What would you do with a lone glutamate on a helix, when its neighbours at the site are valine, leucine and glutamine? It is the one charged residue on an otherwise mostly greasy helical patch, and it belongs to the target here: the protein-export chaperone SecB from Caulobacteraceae, which in bacteria helps keep newly made proteins unfolded until they are exported. The binder is a nanobody, and its three CDR loops are where the edits fall. Everything said about structure or binding is computed, a model's reasonable estimate and not a laboratory measurement.

The target's sequence: MDVRPEVDMGVEMNAKGRPDGLFEVDLKLSVKATNPEGPVFNIELVYGGLFQLANVPQHMVEPTLLVECPRYLFPFARRIVADVTADGGFFPPFMVEPIDFAALYMSQKASGAIGETAGQA

The starting nanobody, numbered straight along the chain: QVQLQQSGGGLVQAGGSLRLSCAASGRTSTLLLMGWFRQAPGKEREFVGGIKLLSGRTTYADSVRGRFTISRDDAKATVYLQMNSLKPEDTAVYYCATSYFNRFSSASEGYDIWGQGTQVTVSS

Predicted complex (target, then binder):
């Protein structure tokens, strides 16, 4: 009998500027797999990239960094999670499902969580 | 290299108002956070308030909330601290600071570049 674990996934997007005019954008994936007997695996991945923004209006900079840039990072982060779970002996390897980064951005923006930890100020 | 030039400040009677300015020069397009701090003689530097430069979201220390307002002019790469209902306890050297990090911080270690400071004196 094939007992599939229950998977709980967290996603965060962050950006940091650089003196050289580039932005660092991080995609954080938290993947926790459990079954009735306990935890199966727990993965914390931060996958980052360097991005240059050209001719982006100021009001579009934040959506570009926190929606568009994570879309470019996602295939690589998905591959790393699949490879790590395969190397850990989990079959089939875990493939992170497509993420609606625009929806997450809007949700995190409404809660004030974009680029900050709640309660720090 | 990014530099912060402060202006405004001076002597004002209690209950009065002042507006401080902090103008950034150099490559400012990747600065994500601006903060205001103040330091009275013999005291530690304290956080006054901050603004996220992409979203415009602000935060304030409890001691100034409702009296101080942070605003910005993106075209001039300038941030302002409007200080109203000033009290003698507000007397301090005020510093602006900026960060490449898109997270509010009340600690001075969270800021990469600092202005030169400007004196604000509130007489009773």
């Amino acid at each position: 009998m094939d007992v599939r674990p229950e998977v709980d996934m967290g996603v965060e997007m962050n950006a940091k500027g650089r003196p050289d005019g580039l932005f660092e954008v991080d995609l954080k994936l938290s993947v926790k797999a459990t079954n009735p007997e306990g935890p199966v695996f727990n993965i914390e991945l931060v996958y980052g990239g360097l991005f240059q923004l050209a001719n982006v209006p100021q009001h579009m900079v934040e959506p570009t960094l926190l929606v568009e840039c994570p879309r470019y990072l996602f295939p690589f982060a998905r591959r790393i999670v699949a490879d790590v779970t395969a190397d850990g002996g989990f079959f089939p390897p875990f493939m992170v499902e497509p993420i609606d980064f625009a929806a997450l951005y809007m949700s995190q923006k409404a809660s004030g969580a974009i680029g900050e930890t709640a309660g720090q100020a | 290299q990014v530099q912060l030039q402060q202006s405004g400040g001076g002597l004002v009677q209690a209950g009065g108002s002042l507006r401080l300015s902090c103008a950034a020069s150099g490559r400012t397009s990747t600065l994500l956070l601006m903060g205001w701090f103040r330091q009275a003689p013999g005291k530690e530097r304290e956080f006054v308030g901050g603004i996220k430069l992409l979203s415009g979201r602000t935060t304030y220390a409890d001691s100034v909330r409702g009296r101080f307002t942070i605003s910005r002019d993106d075209a001039k790469a300038t941030v302002y601290l409007q200080m109203n209902s000033l009290k003698p306890e507000d007397t301090a050297v005020y510093y602006c600071a900026t960060s490449y990090f898109n997270r509010f911080s009340s600690a001075s270690e969270g800021y990469d570049i600092w202005g030169q400071g400007t004196q604000v004196t509130v007489s009773s």

The glutamate is the target's Glu62. Beside it on the helices lie Gln58, Val61, Leu65 and Leu66. Next to them runs a strand edge with Asn14, Ala15, Lys16, Gly17 and Arg18, then Gly21 to Phe23. A loop from Gly112 to Thr117 carries another acid, Glu116. So the site offers grease, both signs of charge, and plenty of exposed backbone. What should a binder bring to it?

Start with CDR1. What happens if a small polar threonine becomes a greasy leucine, Thr30→Leu? The candidate is a poorer predicted binder than the start, which remains the running best. Neither version gives the model a dependable placement on the target, so there are no contacts to explain the loss.

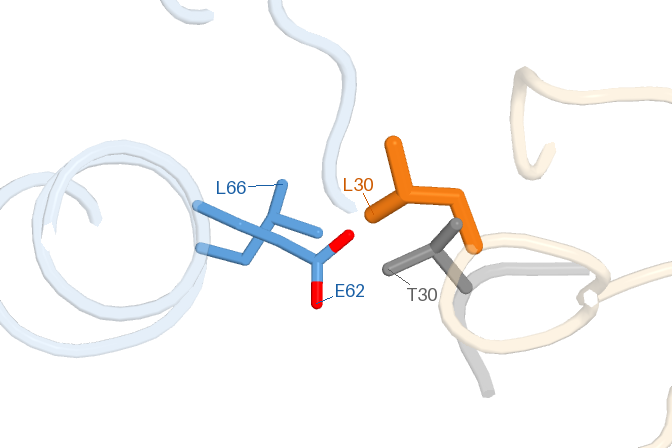
Thr30→Leu with the old binder laid onto the new pose: old side chain gray, new one orange, and the target's Glu62 and Leu66 blue. These views use one predicted model apiece and draw its polar contacts as dashes; only those that persist from model to model count as bonds in the text.

Now take CDR2 and CDR3 together. What if Lys52→Asn/Arg103→Trp removes two positive charges, leaving a short amide and a broad aromatic ring? This comes out behind in the prediction, and the start is kept. Again no reliable pose exists before or after, so the cause stays open, as does each edit's share.

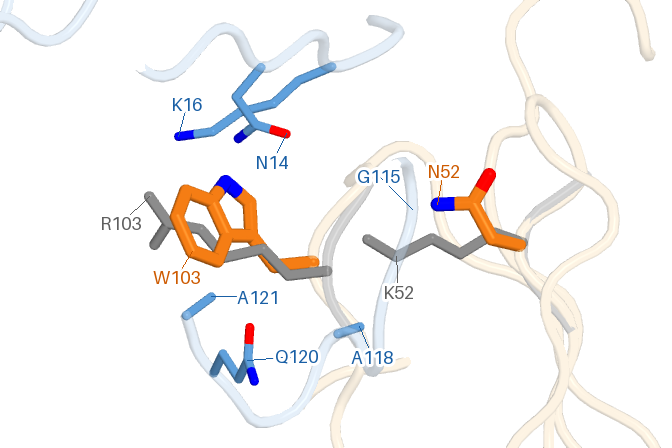
Lys52→Asn/Arg103→Trp, with the old binder laid onto the new pose, near the target's Lys16, Gly115 and Gln120.

Would extra polarity help? Ser29→Lys/Phe101→Tyr/Phe104→Tyr puts a positive charge in CDR1 and a hydroxyl on each of two CDR3 rings. The prediction shows a loss, and the running best does not change. The pose is still unsettled on both sides of the comparison, so the contacts are silent.

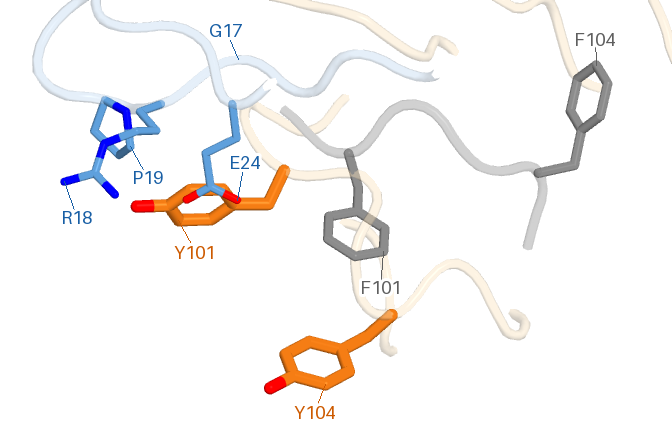
Phe101→Tyr/Phe104→Tyr, with the old binder laid onto the new pose, near the target's Gly17, Arg18 and Pro19.

Suppose rings are spread over all three loops: Leu32→His in CDR1, Leu54→Tyr in CDR2 and Ser106→Tyr in CDR3. Better or worse? A poorer predicted binder, so the start stands. With no trustworthy placement for either design, we cannot say which of the three weighs most.

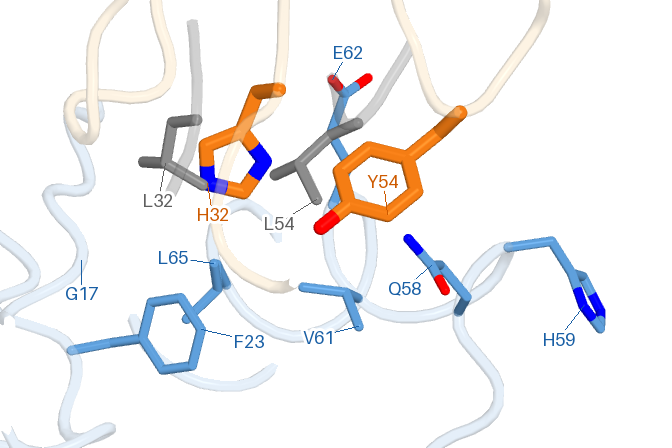
Leu32→His/Leu54→Tyr beside the target's Phe23, Val61 and Glu62.

What about Arg27→Asn/Ser55→Tyr, which gives up a charge in CDR1 and adds a ring in CDR2? This candidate too falls behind in the prediction and is set aside. Its contacts, like the start's, are too uncertain to offer a reason.

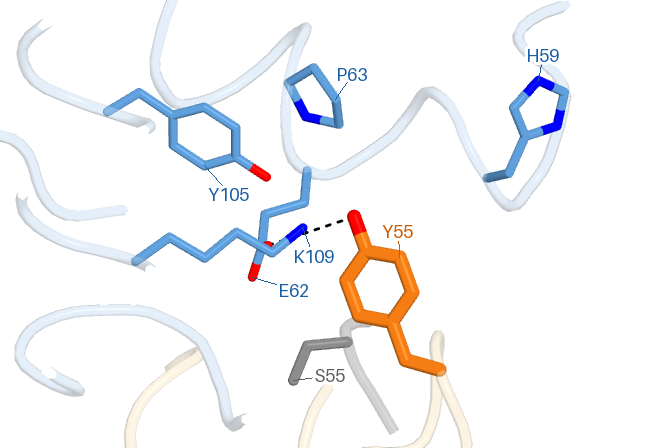
Ser55→Tyr near the target's His59, Glu62 and Lys109.

Return to position 103 in CDR3. What if the long, charged arginine becomes a short, neutral threonine, Arg103→Thr, with nothing else altered? It is a better predicted binder, and it becomes the running best. The old arginine had no dependable contact; the new threonine rests against the target's Gln120. Perhaps a small, uncharged side chain is simply easier to accommodate here.

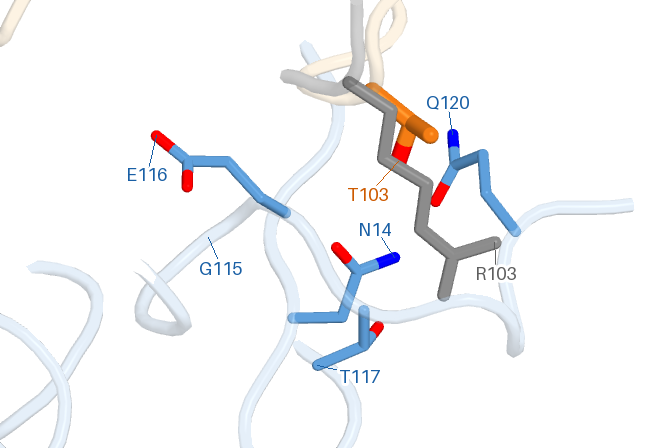
Arg103→Thr near the target's Asn14, Gly115 and Gln120.

With that threonine in place, what does Lys52→Arg/Phe101→Asn do, swapping one positive residue for another in CDR2 and a ring for an amide in CDR3? The predicted gain is large, and both edits are carried forward. Lys52 hydrogen-bonded to the backbone of the target's Gly115; Arg52 bonds instead to the backbone of Ile114 and lies along Gly115. Asn101 keeps Phe101's contact with the target's Lys16, and the binder's Phe104 gains a backbone-to-backbone hydrogen bond with Gly115. Arginine has more hydrogen-bonding groups than lysine, which may help, but the pair cannot be split.

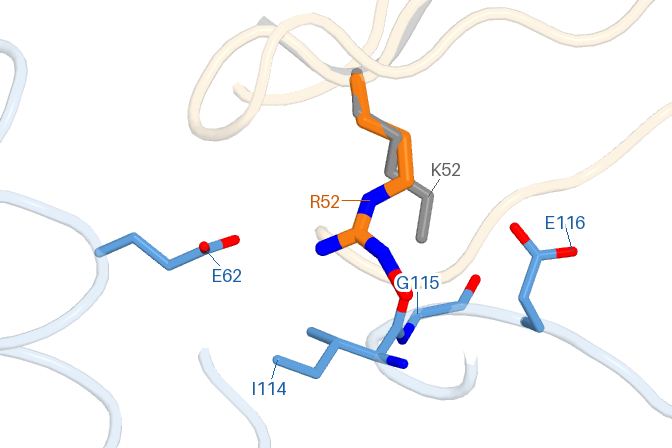
Lys52→Arg near the target's Ile114, Gly115 and Glu116.

Can the edges of CDR1 and CDR2 be reworked? Ser29→Ile/Leu53→Glu adds grease to one and negative charge to the other. The running best stays, because this is a far poorer predicted binder. Ser29 only grazed the target's Phe23, and Leu53 only grazed Gln58, yet the edited design has no dependable placement at all. The new acid may sit badly near a helix that already carries Glu62, though either edit could be responsible.

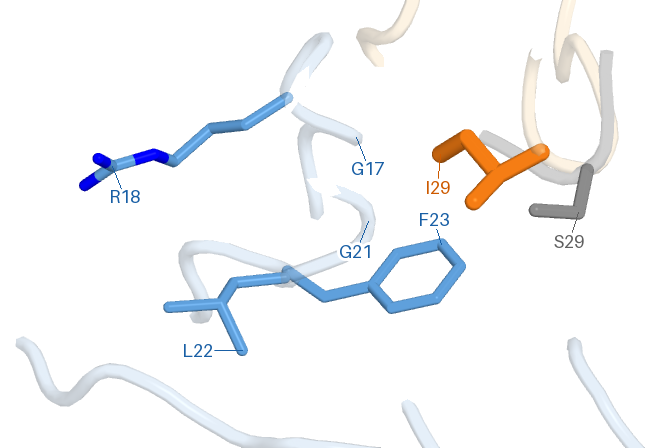
Ser29→Ile near the target's Arg18, Leu22 and Phe23.

What if CDR2's Arg57 gives up its charge for an aromatic ring, Arg57→Phe? On its own, this edit brings a predicted loss, and the arginine is kept. Arg57 rested against the target's Gly112, while Phe57 has only a marginal contact there. The binder's Tyr100 picks up the target's Lys16, but Phe104 loses its backbone hydrogen bond with Gly115. A positive charge probably suits this neighbourhood better, with the target's Glu116 close at hand.

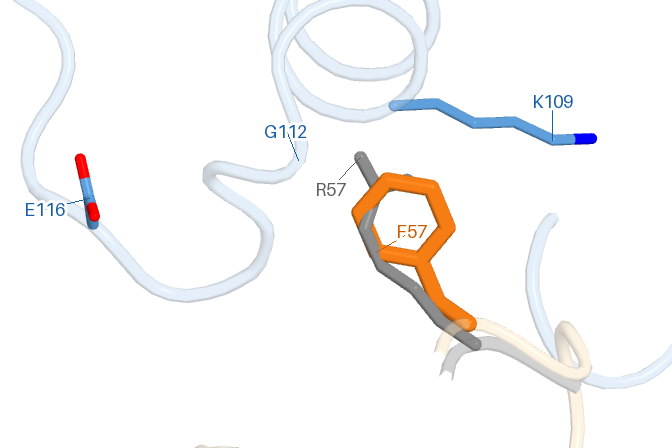
Arg57→Phe near the target's Lys109, Gly112 and Glu116.

Here is a subtle one. Leucine and isoleucine have the same atoms, differently branched: does Leu32→Ile in CDR1 matter? The predicted loss is large, and Leu32 stays. It had lain against the target's Lys16; with isoleucine, the model no longer finds a reliable pose. Greasiness hardly differs between the two, so side-chain shape is the likelier reason.

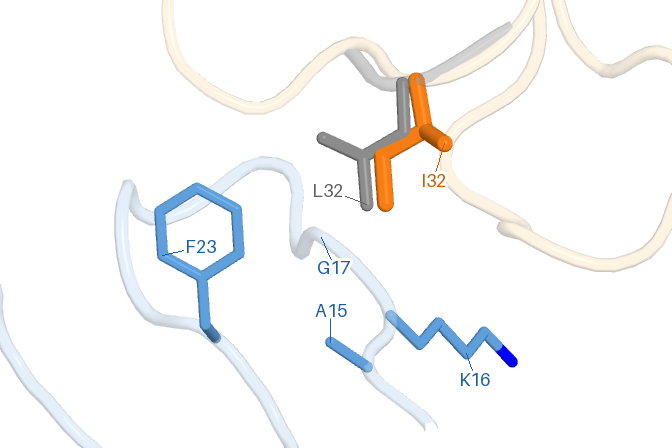
Leu32→Ile near the target's Ala15, Lys16 and Phe23.

Turn to the middle and far end of CDR3. What follows from Asn102→Tyr/Glu109→Asp/Asp112→Val, a new ring, a shortened acid and an acid replaced by grease? The candidate falls far behind in the prediction, and the running best is unchanged. Asn102 had shared a backbone-to-backbone hydrogen bond with the target's Ala15, while Glu109 and Asp112 had no steady contact. The new pose cannot be trusted, so the contacts name no culprit.

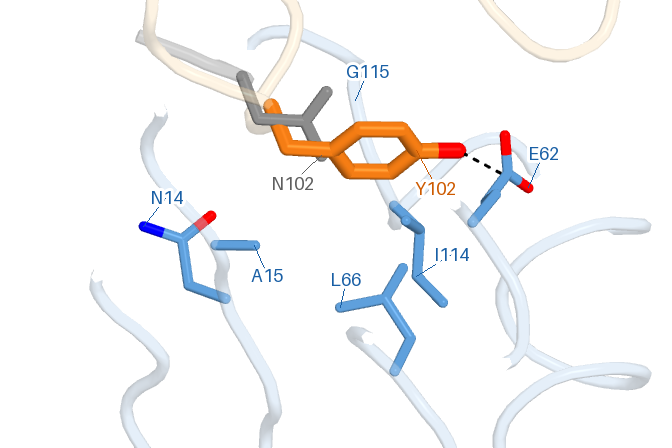
Asn102→Tyr near the target's Ala15, Glu62 and Leu66.

Then leave Glu109 alone and make only Asn102→Tyr/Asp112→Val. Does the verdict shift? The prediction is about level with the running best, which therefore stays, with Asn102. Yet the contacts look richer. Tyr102 keeps the backbone bond to the target's Ala15, hydrogen-bonds to Glu62, and lies against Ala15, Glu62, Leu66, Ile114 and Gly115. Elsewhere, the binder's Leu32 reaches the target's Phe23, Arg57 forms a salt bridge with Glu116, and Tyr100 meets Lys16. Why so much contact brings no gain, the contacts do not say.

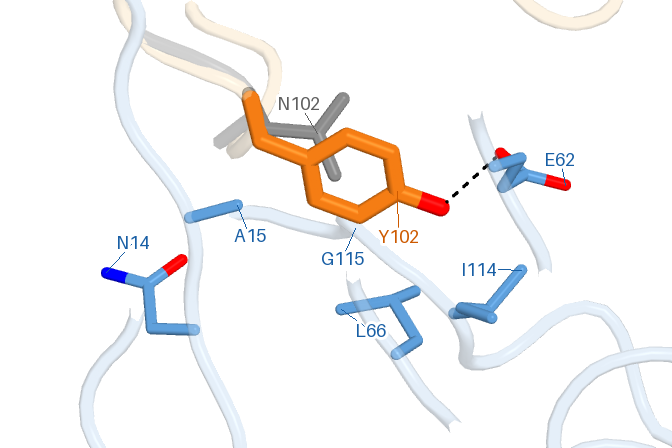
Asn102→Tyr, from the pair with Asp112→Val, near the target's Ala15, Glu62 and Ile114.

What if three contact residues change at once: Thr30→Ser/Leu32→Gln in CDR1 and Tyr100→Trp in CDR3? This is a far poorer predicted binder, and all three original residues remain. Thr30 had hydrogen-bonded to the backbone of the target's Arg18 and rested on Gly17, Gly21 and Phe23. Leu32 had covered Lys16, and Tyr100 had joined Gly17 backbone to backbone while touching Gly17, Arg18 and Pro19. No dependable pose survives. Swapping greasy Leu32 for polar glutamine may contribute, but nothing isolates it.

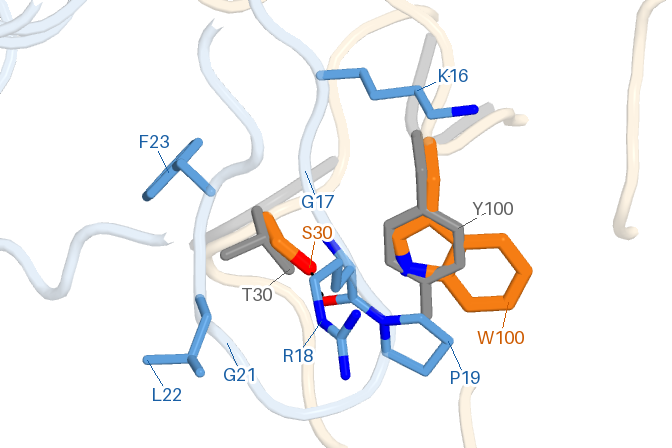
Thr30→Ser/Tyr100→Trp near the target's Gly17, Arg18 and Phe23.

Bring the tyrosine back in different company: Asn102→Tyr/Glu109→Asp/Gly110→Asp, with Asp112 untouched. Where does this land? It is a better predicted binder, and all three edits join the running best. Tyr102 again bonds to the target's Glu62 and covers Ala15, Leu66 and the Ile114–Gly115 stretch, while Asp109 and Asp110 have no steady contact. The binder's Leu32 gains the target's Phe23, and Arg57 trades its contact with Gly112 for a salt bridge to Glu116. A ring with a hydroxyl suits a greasy patch holding one acid, but much the same contacts earned nothing before, so the credit belongs to the set.

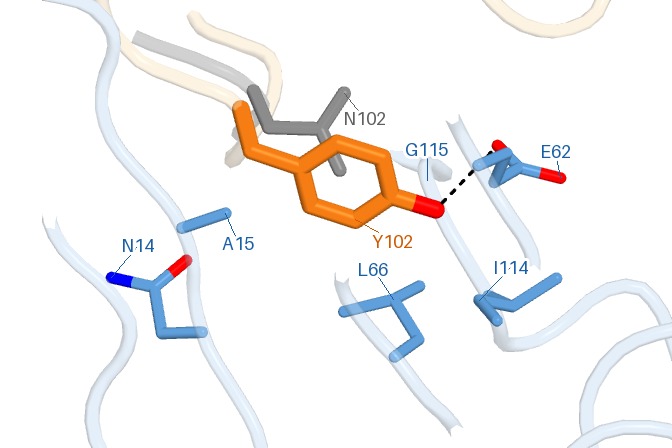
Asn102→Tyr, from the set with Glu109→Asp and Gly110→Asp, near the target's Ala15, Glu62 and Leu66.

Now that Tyr102 is in place, could the bulk be moved, with Leu32→Trp in CDR1 and Tyr102→Leu in CDR3? The candidate comes out far behind in the prediction, and neither edit is kept. Leu32 had covered the target's Lys16 and Phe23, and Tyr102 had held Glu62; the new design has no reliable placement. Leucine cannot form tyrosine's side-chain hydrogen bond, a plausible part of the loss, though the tryptophan may matter as much.

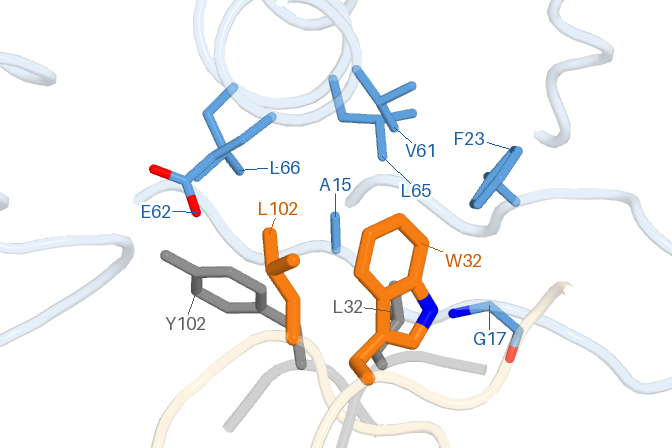
Leu32→Trp/Tyr102→Leu near the target's Phe23, Glu62 and Leu66.

Would greasier, more flexible side chains serve CDR3, as in Asn101→Met/Phe104→Leu? The prediction records a loss, and the running best holds. Met101 makes the same slight contact with the target's Ala15 and Lys16 that Asn101 did. Leu104 even gains a backbone-to-backbone hydrogen bond with Gly115, where Phe104 had only brushed Gly115 and Thr117, and the binder's Thr103 now meets Gly115 too. These contacts do not explain the result.

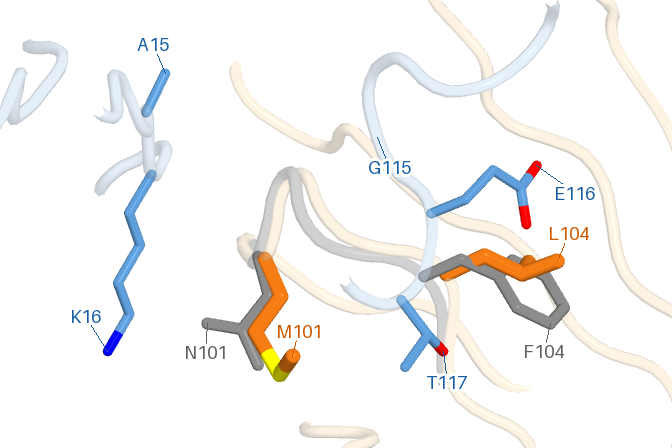
Asn101→Met/Phe104→Leu near the target's Lys16, Gly115 and Thr117.

And what if charge is aimed straight at the target's lysine, with Asn101→Glu in CDR3 beside Leu54→His in CDR2? This is a far poorer predicted binder, so Asn101 and Leu54 stay. Glu101 does form a salt bridge with the target's Lys16, and the binder's Ser55 hydrogen-bonds to Glu62. But Leu54 had rested on Val61 and Glu62, whereas His54 sits on Gln58 and Val61. Replacing grease with a more polar ring beside Val61 may cost something, though the two edits cannot be told apart.

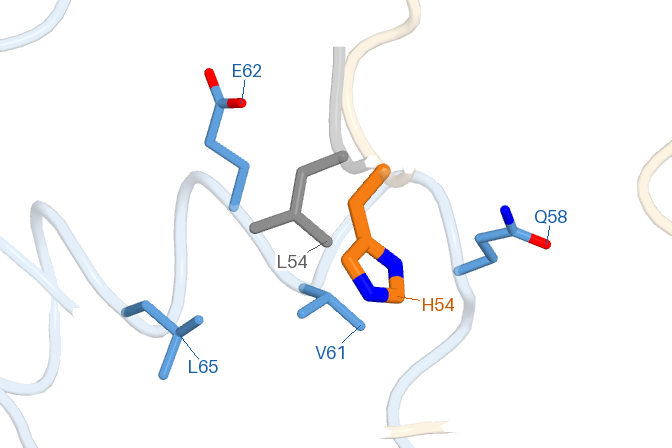
Leu54→His near the target's Gln58, Val61 and Glu62.

So which design stands at the end? It is the one that carries Lys52→Arg, Phe101→Asn, Asn102→Tyr, Arg103→Thr, Glu109→Asp and Gly110→Asp, a far better predicted binder than the start, with a confidently modelled interface.

The overall best design: QVQLQQSGGGLVQAGGSLRLSCAASGRTSTLLLMGWFRQAPGKEREFVGGIRLLSGRTTYADSVRGRFTISRDDAKATVYLQMNSLKPEDTAVYYCATSYNYTFSSASDDYDIWGQGTQVTVSS

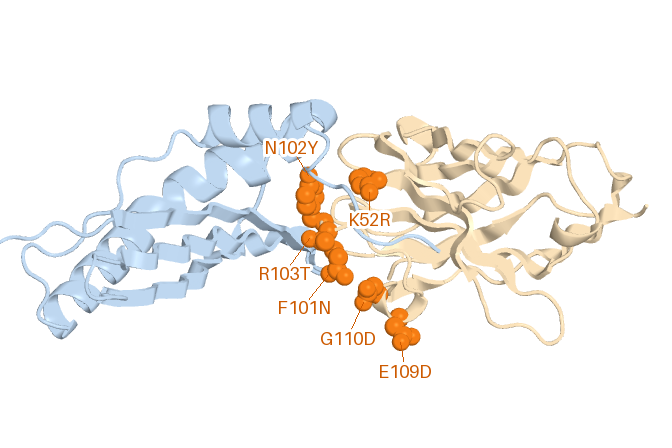
The whole final complex, with the target pale blue, the binder pale orange, and the side chains that differ from the start shown as orange spheres.

What, then, does this target want from a binder, as far as the predictions go? They favor positive charge from CDR2 facing the target's Glu116: in the final model both Arg52 and Arg57 form salt bridges with it. For Arg57 the support is direct, since phenylalanine alone does worse; for Arg52 it comes from paired edits. They favor leucine at 32, over the target's Lys16 and Phe23, where even isoleucine fails alone and histidine, glutamine and tryptophan fail in company. Leucine at 54, on Val61 and Glu62, also looks worth keeping, though its replacements were never tried alone.

Along the strand edge, Thr30 and Tyr100 meet the backbone around Gly17 and Arg18, and small, neutral Thr103 is favored over arginine, with a modelled hydrogen bond to Asn14. Tyr102 suits the patch around Glu62, with the caution that its benefit appears only in some company. What should be avoided? Reshaping Leu32, taking the charge from Arg57, and trusting a new salt bridge or a longer set of contacts to guarantee a better prediction.